# Side-chain chemistry of a minibinder against *Blautia* methylmalonyl-CoA epimerase

A binder for this site on *Blautia* methylmalonyl-CoA epimerase faces a chemically mixed surface. Hydrophobic and aromatic side chains lie among acidic and basic ones, on strands and their neighbouring loops. Covering the former sheds water favourably, whereas burying the latter is costly unless the binder supplies polar partners.

Target sequence: MAKIDHAAIRTSSYEDAQKFFEDVFDMHMWREIGEKPERKCWFREGIQLCEVSAINTDAENGYDHISIAVDSVEKTMEKIKAYPVKPINDHWFSLPDGTRIELKLLANWKVND

The starting design, a helical minibinder of 63 residues: GPLPPLDLNDPLVRRAKAIGYRLYMSGDYDSFEEAVDIAARQLGVFDDPERYRLVQRAVVRAF

The two are predicted to dock like this:
């Protein structure tokens, strides 16, 4: 079984983006970690914001990754070997075009800290 | 000033990211701060403020 856990985007306007998702989409932040300018937050609705520096915004803003929760990360990483994807480590890979995908376990998700 | 870029090739950072990922995937922590403390103790840097901060930044990357 697989389902989308979250979509992550990098933003140099981190606090403005947080307010935008909360105000416009009624999203609910359930976790925030890190310190300025390297914070991350997760909304229960499936958005993750990753704070980046404003110094090089054109190269750093935008899609970061999609996280897919699966029954087994190890078995999934074995399955992808039959495809022209690029493993990055034991739980990350990219599609041939560089689209990054993170794997995580369905069974061990912590919703709230 | 602004934080210097995290050196992703630094052995301390790489080890901290690996520990952070294992904790994130296993759920063997009660809070983000505890996850950082676990990683810092395993790496022997809990009592070194500068290196502790590097571990914290690496664990943020792993989560």
């Amino acid at each position: 079984m697989a389902k989308i856990d979250h979509a992550a985007i990098r933003t140099s306007s981190y606090e403005d983006a947080q307010k935008f998702f909360e105000d416009v989409f009624d999203m609910h932040m359930w976790r925030e970690i890190g310190e300025k300018p390297e914070r991350k937050c997760w909304f229960r609705e499936g958005i993750q914001l990753c704070e980046v520096s404003a110094i090089n915004t054109d190269a750093e803003n935008g899609y970061d990754h999609i996280s897919i929760a699966v029954d087994s990360v190890e078995k999934t990483m074995e399955k992808i070997k039959a495809y022209p994807v690029k493993p990055i480590n034991d739980h990350w890979f990219s599609l041939p075009d560089g689209t990054r995908i993170e794997l995580k376990l369905l069974a061990n998700w912590k919703v709230n800290d | 000033g602004p934080l210097p870029p995290l050196d992703l090739n630094d052995p301390l950072v790489r080890r901290a990211k690996a520990i952070g990922y294992r904790l994130y995937m296993s759920g063997d922590y009660d809070s983000f701060e505890e996850a950082v403390d676990i990683a810092a103790r395993q790496l022997g840097v809990f009592d070194d403020p500068e290196r502790y901060r590097l571990v914290q930044r690496a664990v943020v990357r792993a989560f």

All structures and effects reported here are computational predictions, and real binding may differ. Every mutation is in the binder, and each mutant is made from, and compared with, the best design so far.

## Tyr24Phe and Phe32Met

The mutant carrying Tyr24Phe and Phe32Met is predicted to bind worse and has no reliable placement on the target. In the starting design, Tyr24 in helix 1 lies against target Lys104, and Phe32 in helix 2 against target Ile33. Loss of the hydroxyl or of the rigid ring could be responsible.

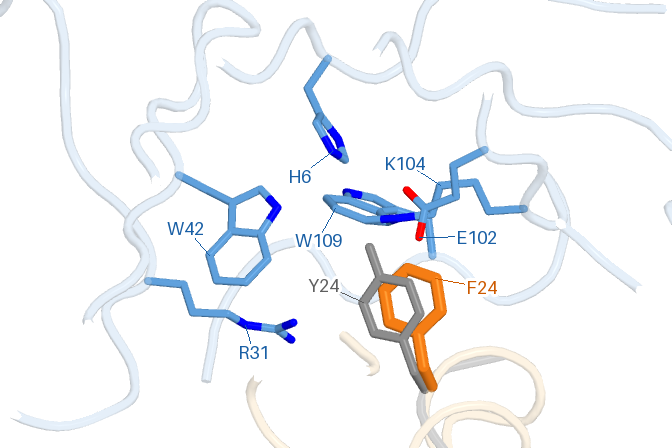
Tyr24Phe, overlaid on the earlier pose near target Trp42, Glu102 and Lys104, with the old side chain gray, the new one orange and target residues blue. These views use one predicted model apiece and draw its polar contacts as dashes; the discussion ignores those that don't recur across predictions.

## Ala39Val and Tyr52Arg

Together, Ala39Val and Tyr52Arg are predicted to be neutral. These positions, in helices 2 and 3, make no persistent target contact before or after, which probably explains the tolerance. The starting design is kept.

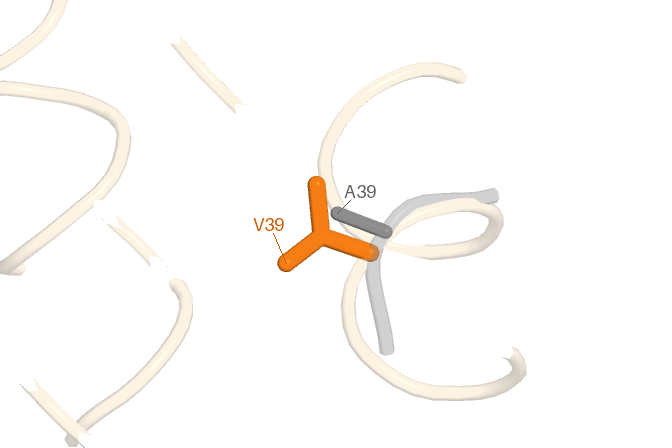
Ala39Val, with no target residue near enough to be drawn.

## Phe63Leu

Phe63Leu alone gives a poorer predicted binder. The C-terminal phenylalanine rests on target Ile33, and with leucine the pose becomes uncertain. Hydrophobicity thus appears insufficient here, and the larger, flat ring probably matters.

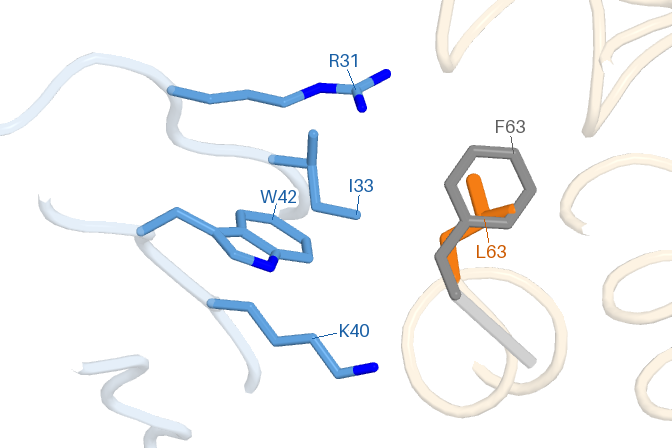
Phe63Leu beside target Arg31, Ile33, Lys40 and Trp42.

## Tyr24Trp and Asp30Ala

Combining Tyr24Trp with Asp30Ala leaves predicted binding about the same. Position 24 trades packing on target Lys104 for packing on Trp42 and a hydrogen bond to Glu102, while the binder's Ser26 gains a backbone hydrogen bond to target Asn108. Loop residue 30 loses only a marginal contact with target Asp113. The changes seem to balance, and neither mutation is retained.

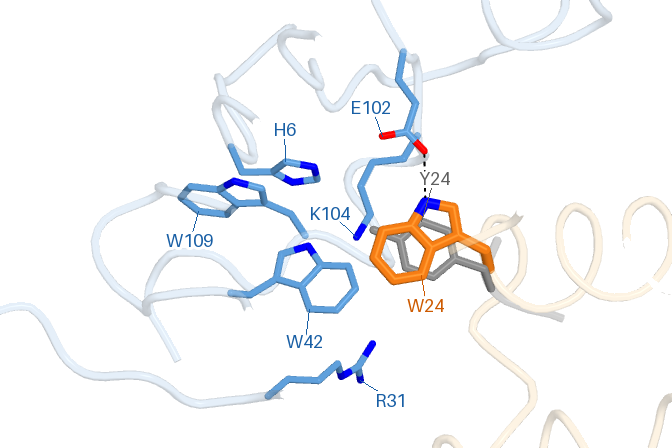
Tyr24Trp among target Trp42, Glu102 and Lys104.

## Tyr21Trp and Val60Trp

The Tyr21Trp and Val60Trp mutant is inferior by the score, and its position on the target is unresolved. Tyr21 in helix 1 had packed against target His91. Val60 in helix 3 had fitted against target Ile33, Gly34 and Lys40, with a backbone hydrogen bond to the lysine. An indole may crowd that close fit, although either mutation could be the cause.

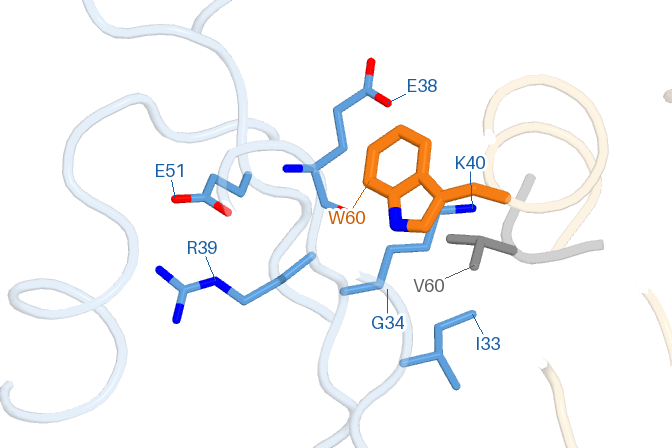
Val60Trp beside target Ile33, Gly34 and Lys40.

## Phe32Leu and Arg57Tyr

Phe32Leu with Arg57Tyr is predicted to be deleterious, yielding no dependable complex. The first removes the ring from target Ile33. The second removes the charge with which helix 3 forms a salt bridge to target Glu38. Both losses are plausible causes.

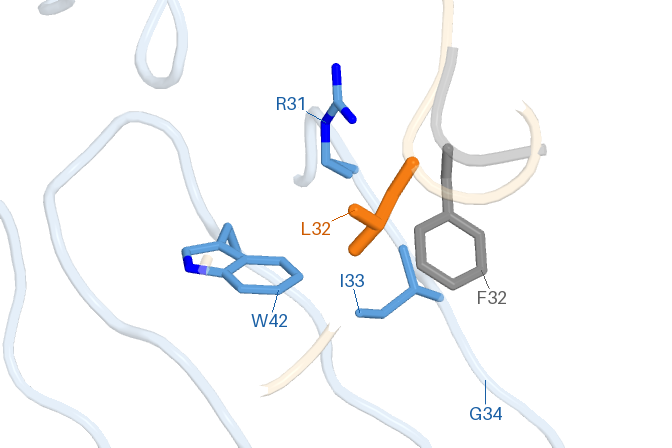
Phe32Leu near target Arg31, Ile33 and Trp42.

## Met25Leu and Gly27Asp

Met25Leu and Gly27Asp produce a better predicted binder. At position 25 in helix 1, packing shifts from target Val73 and Lys104 to His91. Loop residue Gly27 only grazed target Lys110, whereas aspartate forms a salt bridge with it and lies against target Asn108. The binder's Tyr21 also reaches target Trp92, and its Tyr24 packs and hydrogen-bonds with target Trp42. The charge pair is a plausible contributor, though it is not isolated. Both mutations are carried forward.

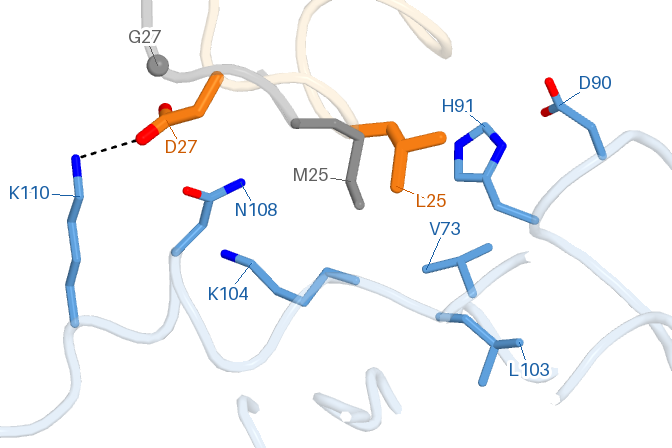
Met25Leu and Gly27Asp with target Val73, His91, Lys104, Asn108 and Lys110.

## Leu3Met

Leu3Met is predicted to be beneficial and joins the best design so far. Packing by this N-terminal loop residue moves from target Pro37 to Glu38, perhaps because the longer, flexible methionine can lie along the glutamate's aliphatic portion. Further away, the binder's Tyr24 gains packing on target His6 and Lys104, and its Phe63 a backbone hydrogen bond to target Gln48, so the benefit may be partly indirect.

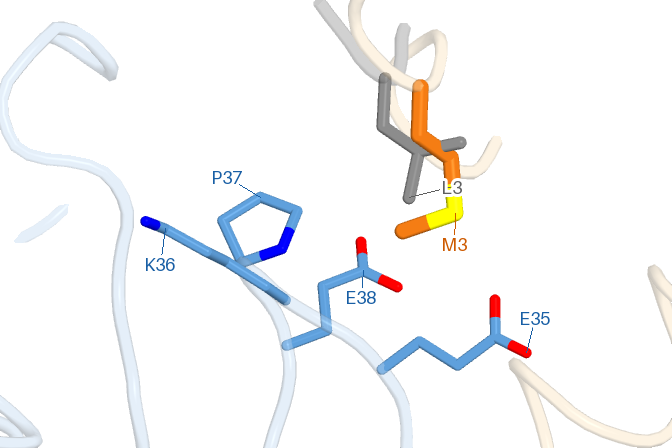
Leu3Met beside target Pro37 and Glu38.

## Asp27Ser and Phe63Asp

With Asp27Ser and Phe63Asp, the mutant is predicted to bind far worse and cannot be placed with confidence. Serine cannot preserve the salt bridge to target Lys110, and aspartate puts a charge where a ring covered target Ile33 and Trp42. The latter agrees with the sensitivity seen in Phe63Leu, but both mutations may contribute.

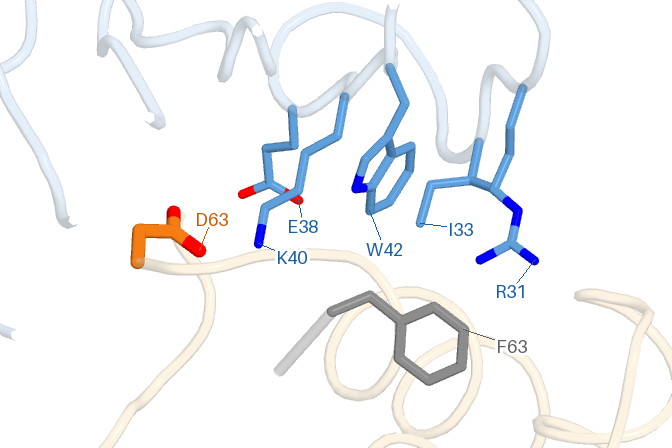
Phe63Asp, overlaid on the earlier pose near target Ile33, Lys40 and Trp42.

## Leu25Ala and Phe32Ser

Leu25Ala with Phe32Ser gives a much poorer predicted binder, with no well-defined binding mode. Leu25 had packed on target His91 and Phe32 on target Ile33. Shortening both presumably strips nonpolar surface from separate parts of the interface.

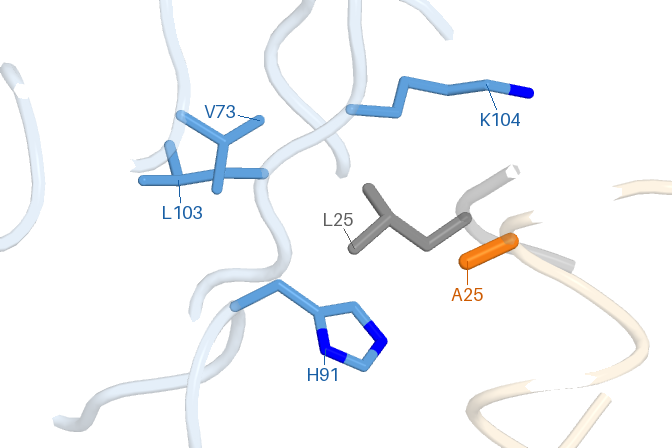
Leu25Ala near target Val73, His91 and Lys104.

## Gln56Tyr and Arg61Asn

The mutant with Gln56Tyr and Arg61Asn, both in helix 3, is superior by the score. Glutamine scarcely reached target Glu35, but tyrosine lies across target Gly34 and Glu35 and hydrogen-bonds to the Gly34 backbone. Glycine leaves the main chain exposed, which should suit a flat ring with a polar tip. Position 61 keeps its backbone hydrogen bond to target Lys40. The contacts point to Tyr56, without isolating it. Both mutations are kept, although binder Tyr24 loses target His6 and binder Phe63 loses its bond to target Gln48.

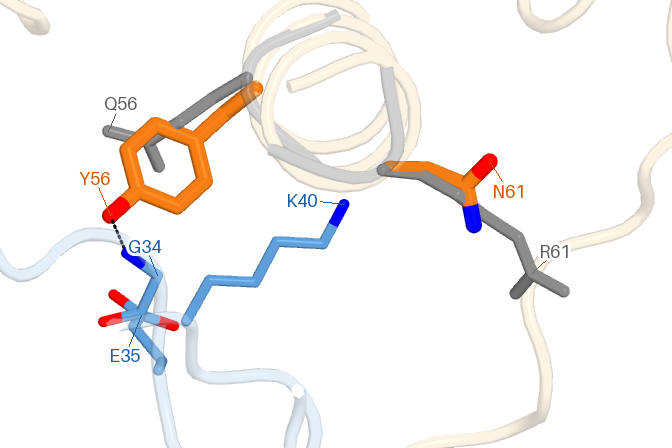
Gln56Tyr and Arg61Asn with target Gly34, Glu35 and Lys40.

## Tyr24Glu and Arg57Gln

Tyr24Glu and Arg57Gln together are predicted to be strongly deleterious. Glu24 forms a salt bridge to target Lys104, but gives up the tyrosine's contacts with target Trp42 and brings like charge close to target Glu102. Gln57 retains only a glancing contact with target Glu38 in place of a salt bridge, and the binder's Met3 also leaves that residue. Repulsion and the lost ion pair probably outweigh the new one.

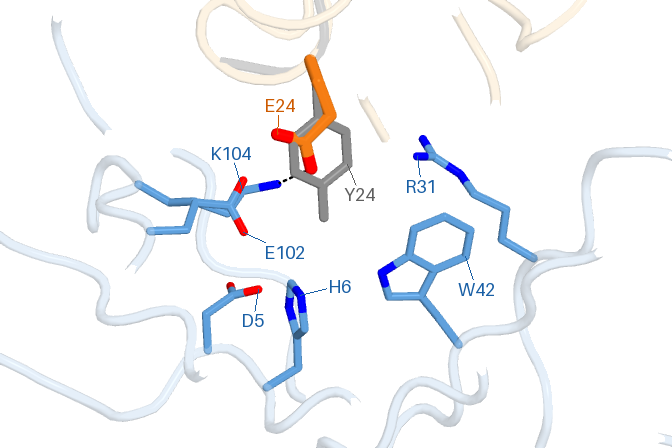
Tyr24Glu among target Trp42, Glu102 and Lys104.

## Arg22Lys and Arg57Tyr

The Arg22Lys and Arg57Tyr mutant is far inferior by the score, and its docking is unreliable. Arg22 in helix 1 only brushed target Asp90, and lysine preserves its charge. Loss of the salt bridge from Arg57 to target Glu38 is therefore the likelier cause.

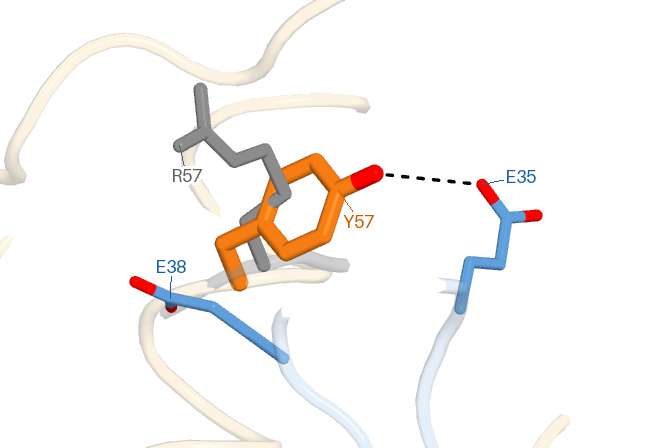
Arg57Tyr near target Glu35 and Glu38.

## Leu6Tyr and Asp27Gln

Introducing Leu6Tyr and Asp27Gln makes a much poorer predicted binder. Loop residue 6 loses a faint contact with target Glu38. Gln27 rests against target Asn108 but, being neutral, forms no salt bridge to target Lys110. This suggests that the charge matters, although an effect of Tyr6 cannot be excluded.

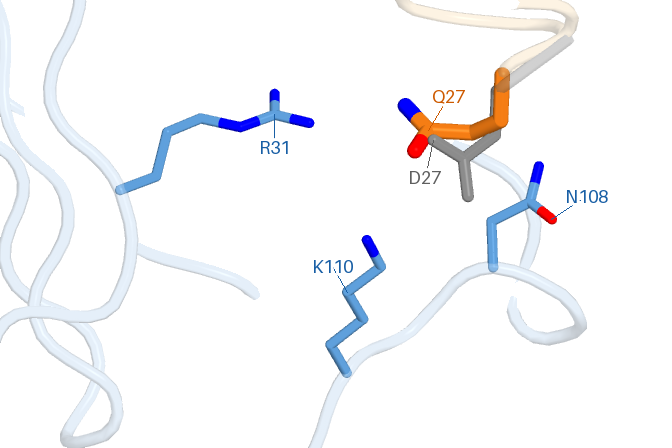
Asp27Gln beside target Asn108 and Lys110.

## Arg57Met and Val60Trp

Arg57Met combined with Val60Trp is predicted to bind far worse, and no credible pose emerges. Methionine offers length without the charge that paired with target Glu38, and tryptophan again adds bulk where valine fitted against target Ile33 and Gly34. Their separate costs are unknown.

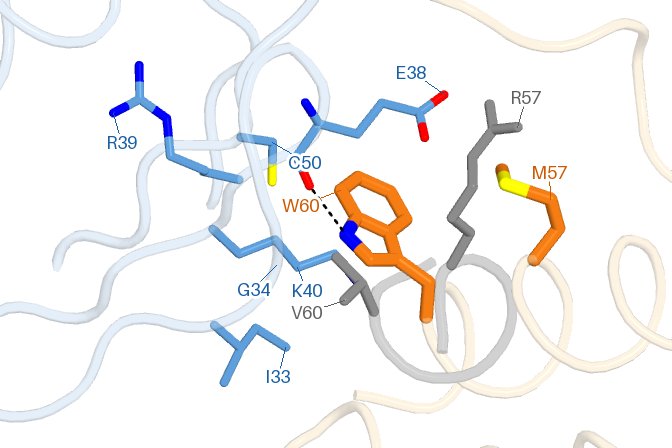
Val60Trp and Arg57Met near target Ile33, Gly34, Glu38 and Lys40.

## Tyr21Ile and Phe32Leu

Tyr21Ile with Phe32Leu is markedly inferior by the score, leaving the binder's orientation in doubt. Aliphatic side chains replace the rings that met target His91 and Trp92 at position 21 and target Ile33 at position 32. Shape may count for more than hydrophobicity at either position.

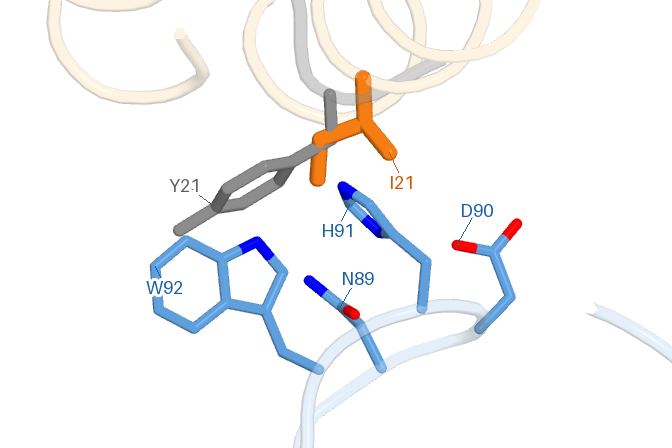
Tyr21Ile beside target Asn89, His91 and Trp92.

## Phe32Tyr and Arg57Asn

The pairing of Phe32Tyr and Arg57Asn is predicted to be highly deleterious, again without a trustworthy pose. Tyrosine adds a hydroxyl to the ring that lay on target Ile33, while short, neutral asparagine cannot form the salt bridge to target Glu38. Every mutant lacking Arg57 fares worse, so this result says little about the hydroxyl itself.

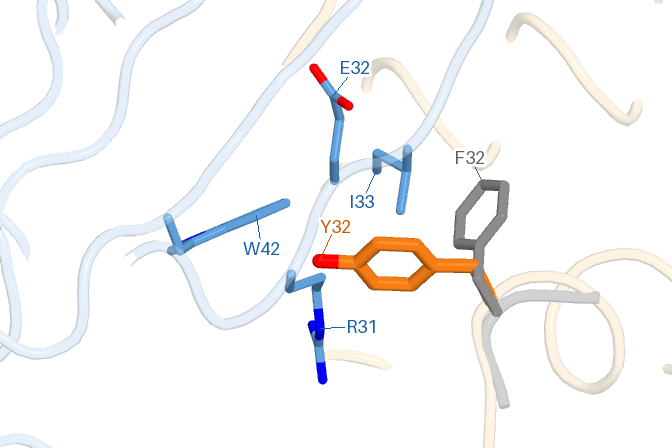
Phe32Tyr, overlaid on the earlier pose near target Arg31, Ile33 and Trp42.

## Tyr24Asn and Asp30Lys

Tyr24Asn with Asp30Lys is predicted to bind better, and both are retained. Asparagine gives up the tyrosine's contacts with target Trp42, but hydrogen-bonds to target Glu102 and Lys104, with a backbone bond to the lysine as well. A neutral amide both donates and accepts, so it can plausibly serve these opposite charges without the repulsion suggested for Glu24. The binder's Leu25 loses a backbone hydrogen bond to target Asn108. Position 30 has no lasting target contact in either form, though its charge reversal could still contribute.

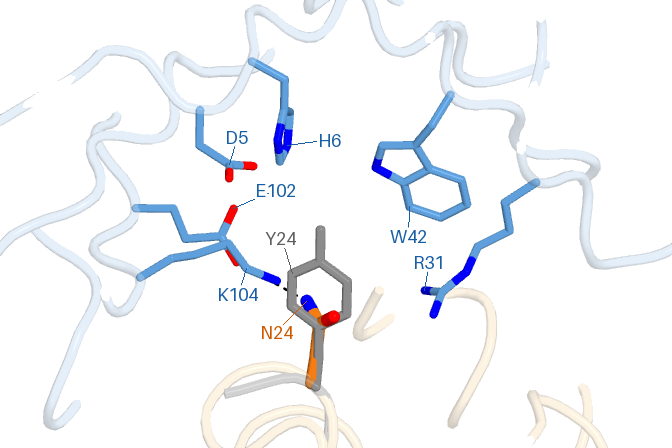
Tyr24Asn among target Trp42, Glu102 and Lys104.

## What the target asks of a binder

The best design overall carries Leu3Met, Tyr24Asn, Met25Leu, Gly27Asp, Asp30Lys, Gln56Tyr and Arg61Asn. It is a far better predicted binder than the starting design, and its interface is modelled with confidence.

Its sequence: GPMPPLDLNDPLVRRAKAIGYRLNLSDDYKSFEEAVDIAARQLGVFDDPERYRLVYRAVVNAF

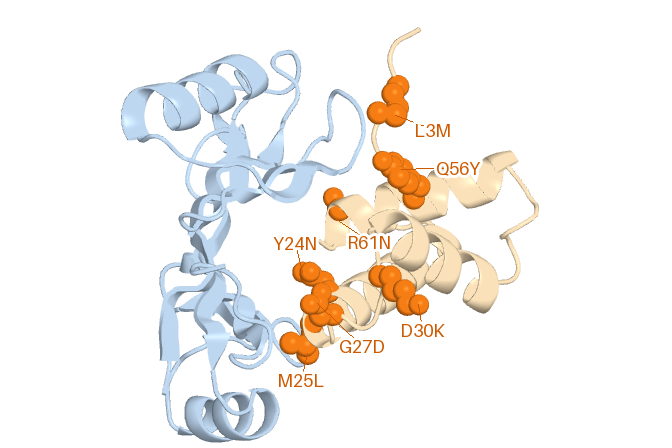
The final complex, with the target pale blue, the binder pale orange and side chains that differ from the start as orange spheres.

The predictions favor a hydrophobic cluster around target Ile33, made of the binder's Phe32, a compact Val60 and Phe63, whose ring also reaches target Arg31 and Trp42. At a second patch, binder Tyr21 covers target His91 and Trp92, and binder Leu25 covers target His91 and Lys104. A flexible Met3 suits target Pro37 and Glu38, and a Tyr56 ring suits target Gly34 and Glu35.

Around these, the predictions favor matched polar groups: binder Arg57 and Arg53 against target Glu38 and Glu35, binder Asp27 against target Lys110, and a neutral amide at binder position 24 for target Glu102 and Lys104. Binder Tyr29 hydrogen-bonds to target Arg31, although neither it nor Arg53 is varied.

They disfavor replacing the binder's rings at 21, 32 and 63, neutralizing 27 or 57, shrinking 25, enlarging 60 to tryptophan, and placing an acid beside target Glu102. Only the effects of Leu3Met and Phe63Leu are isolated, so the other preferences are inferences from paired mutations and modelled contacts.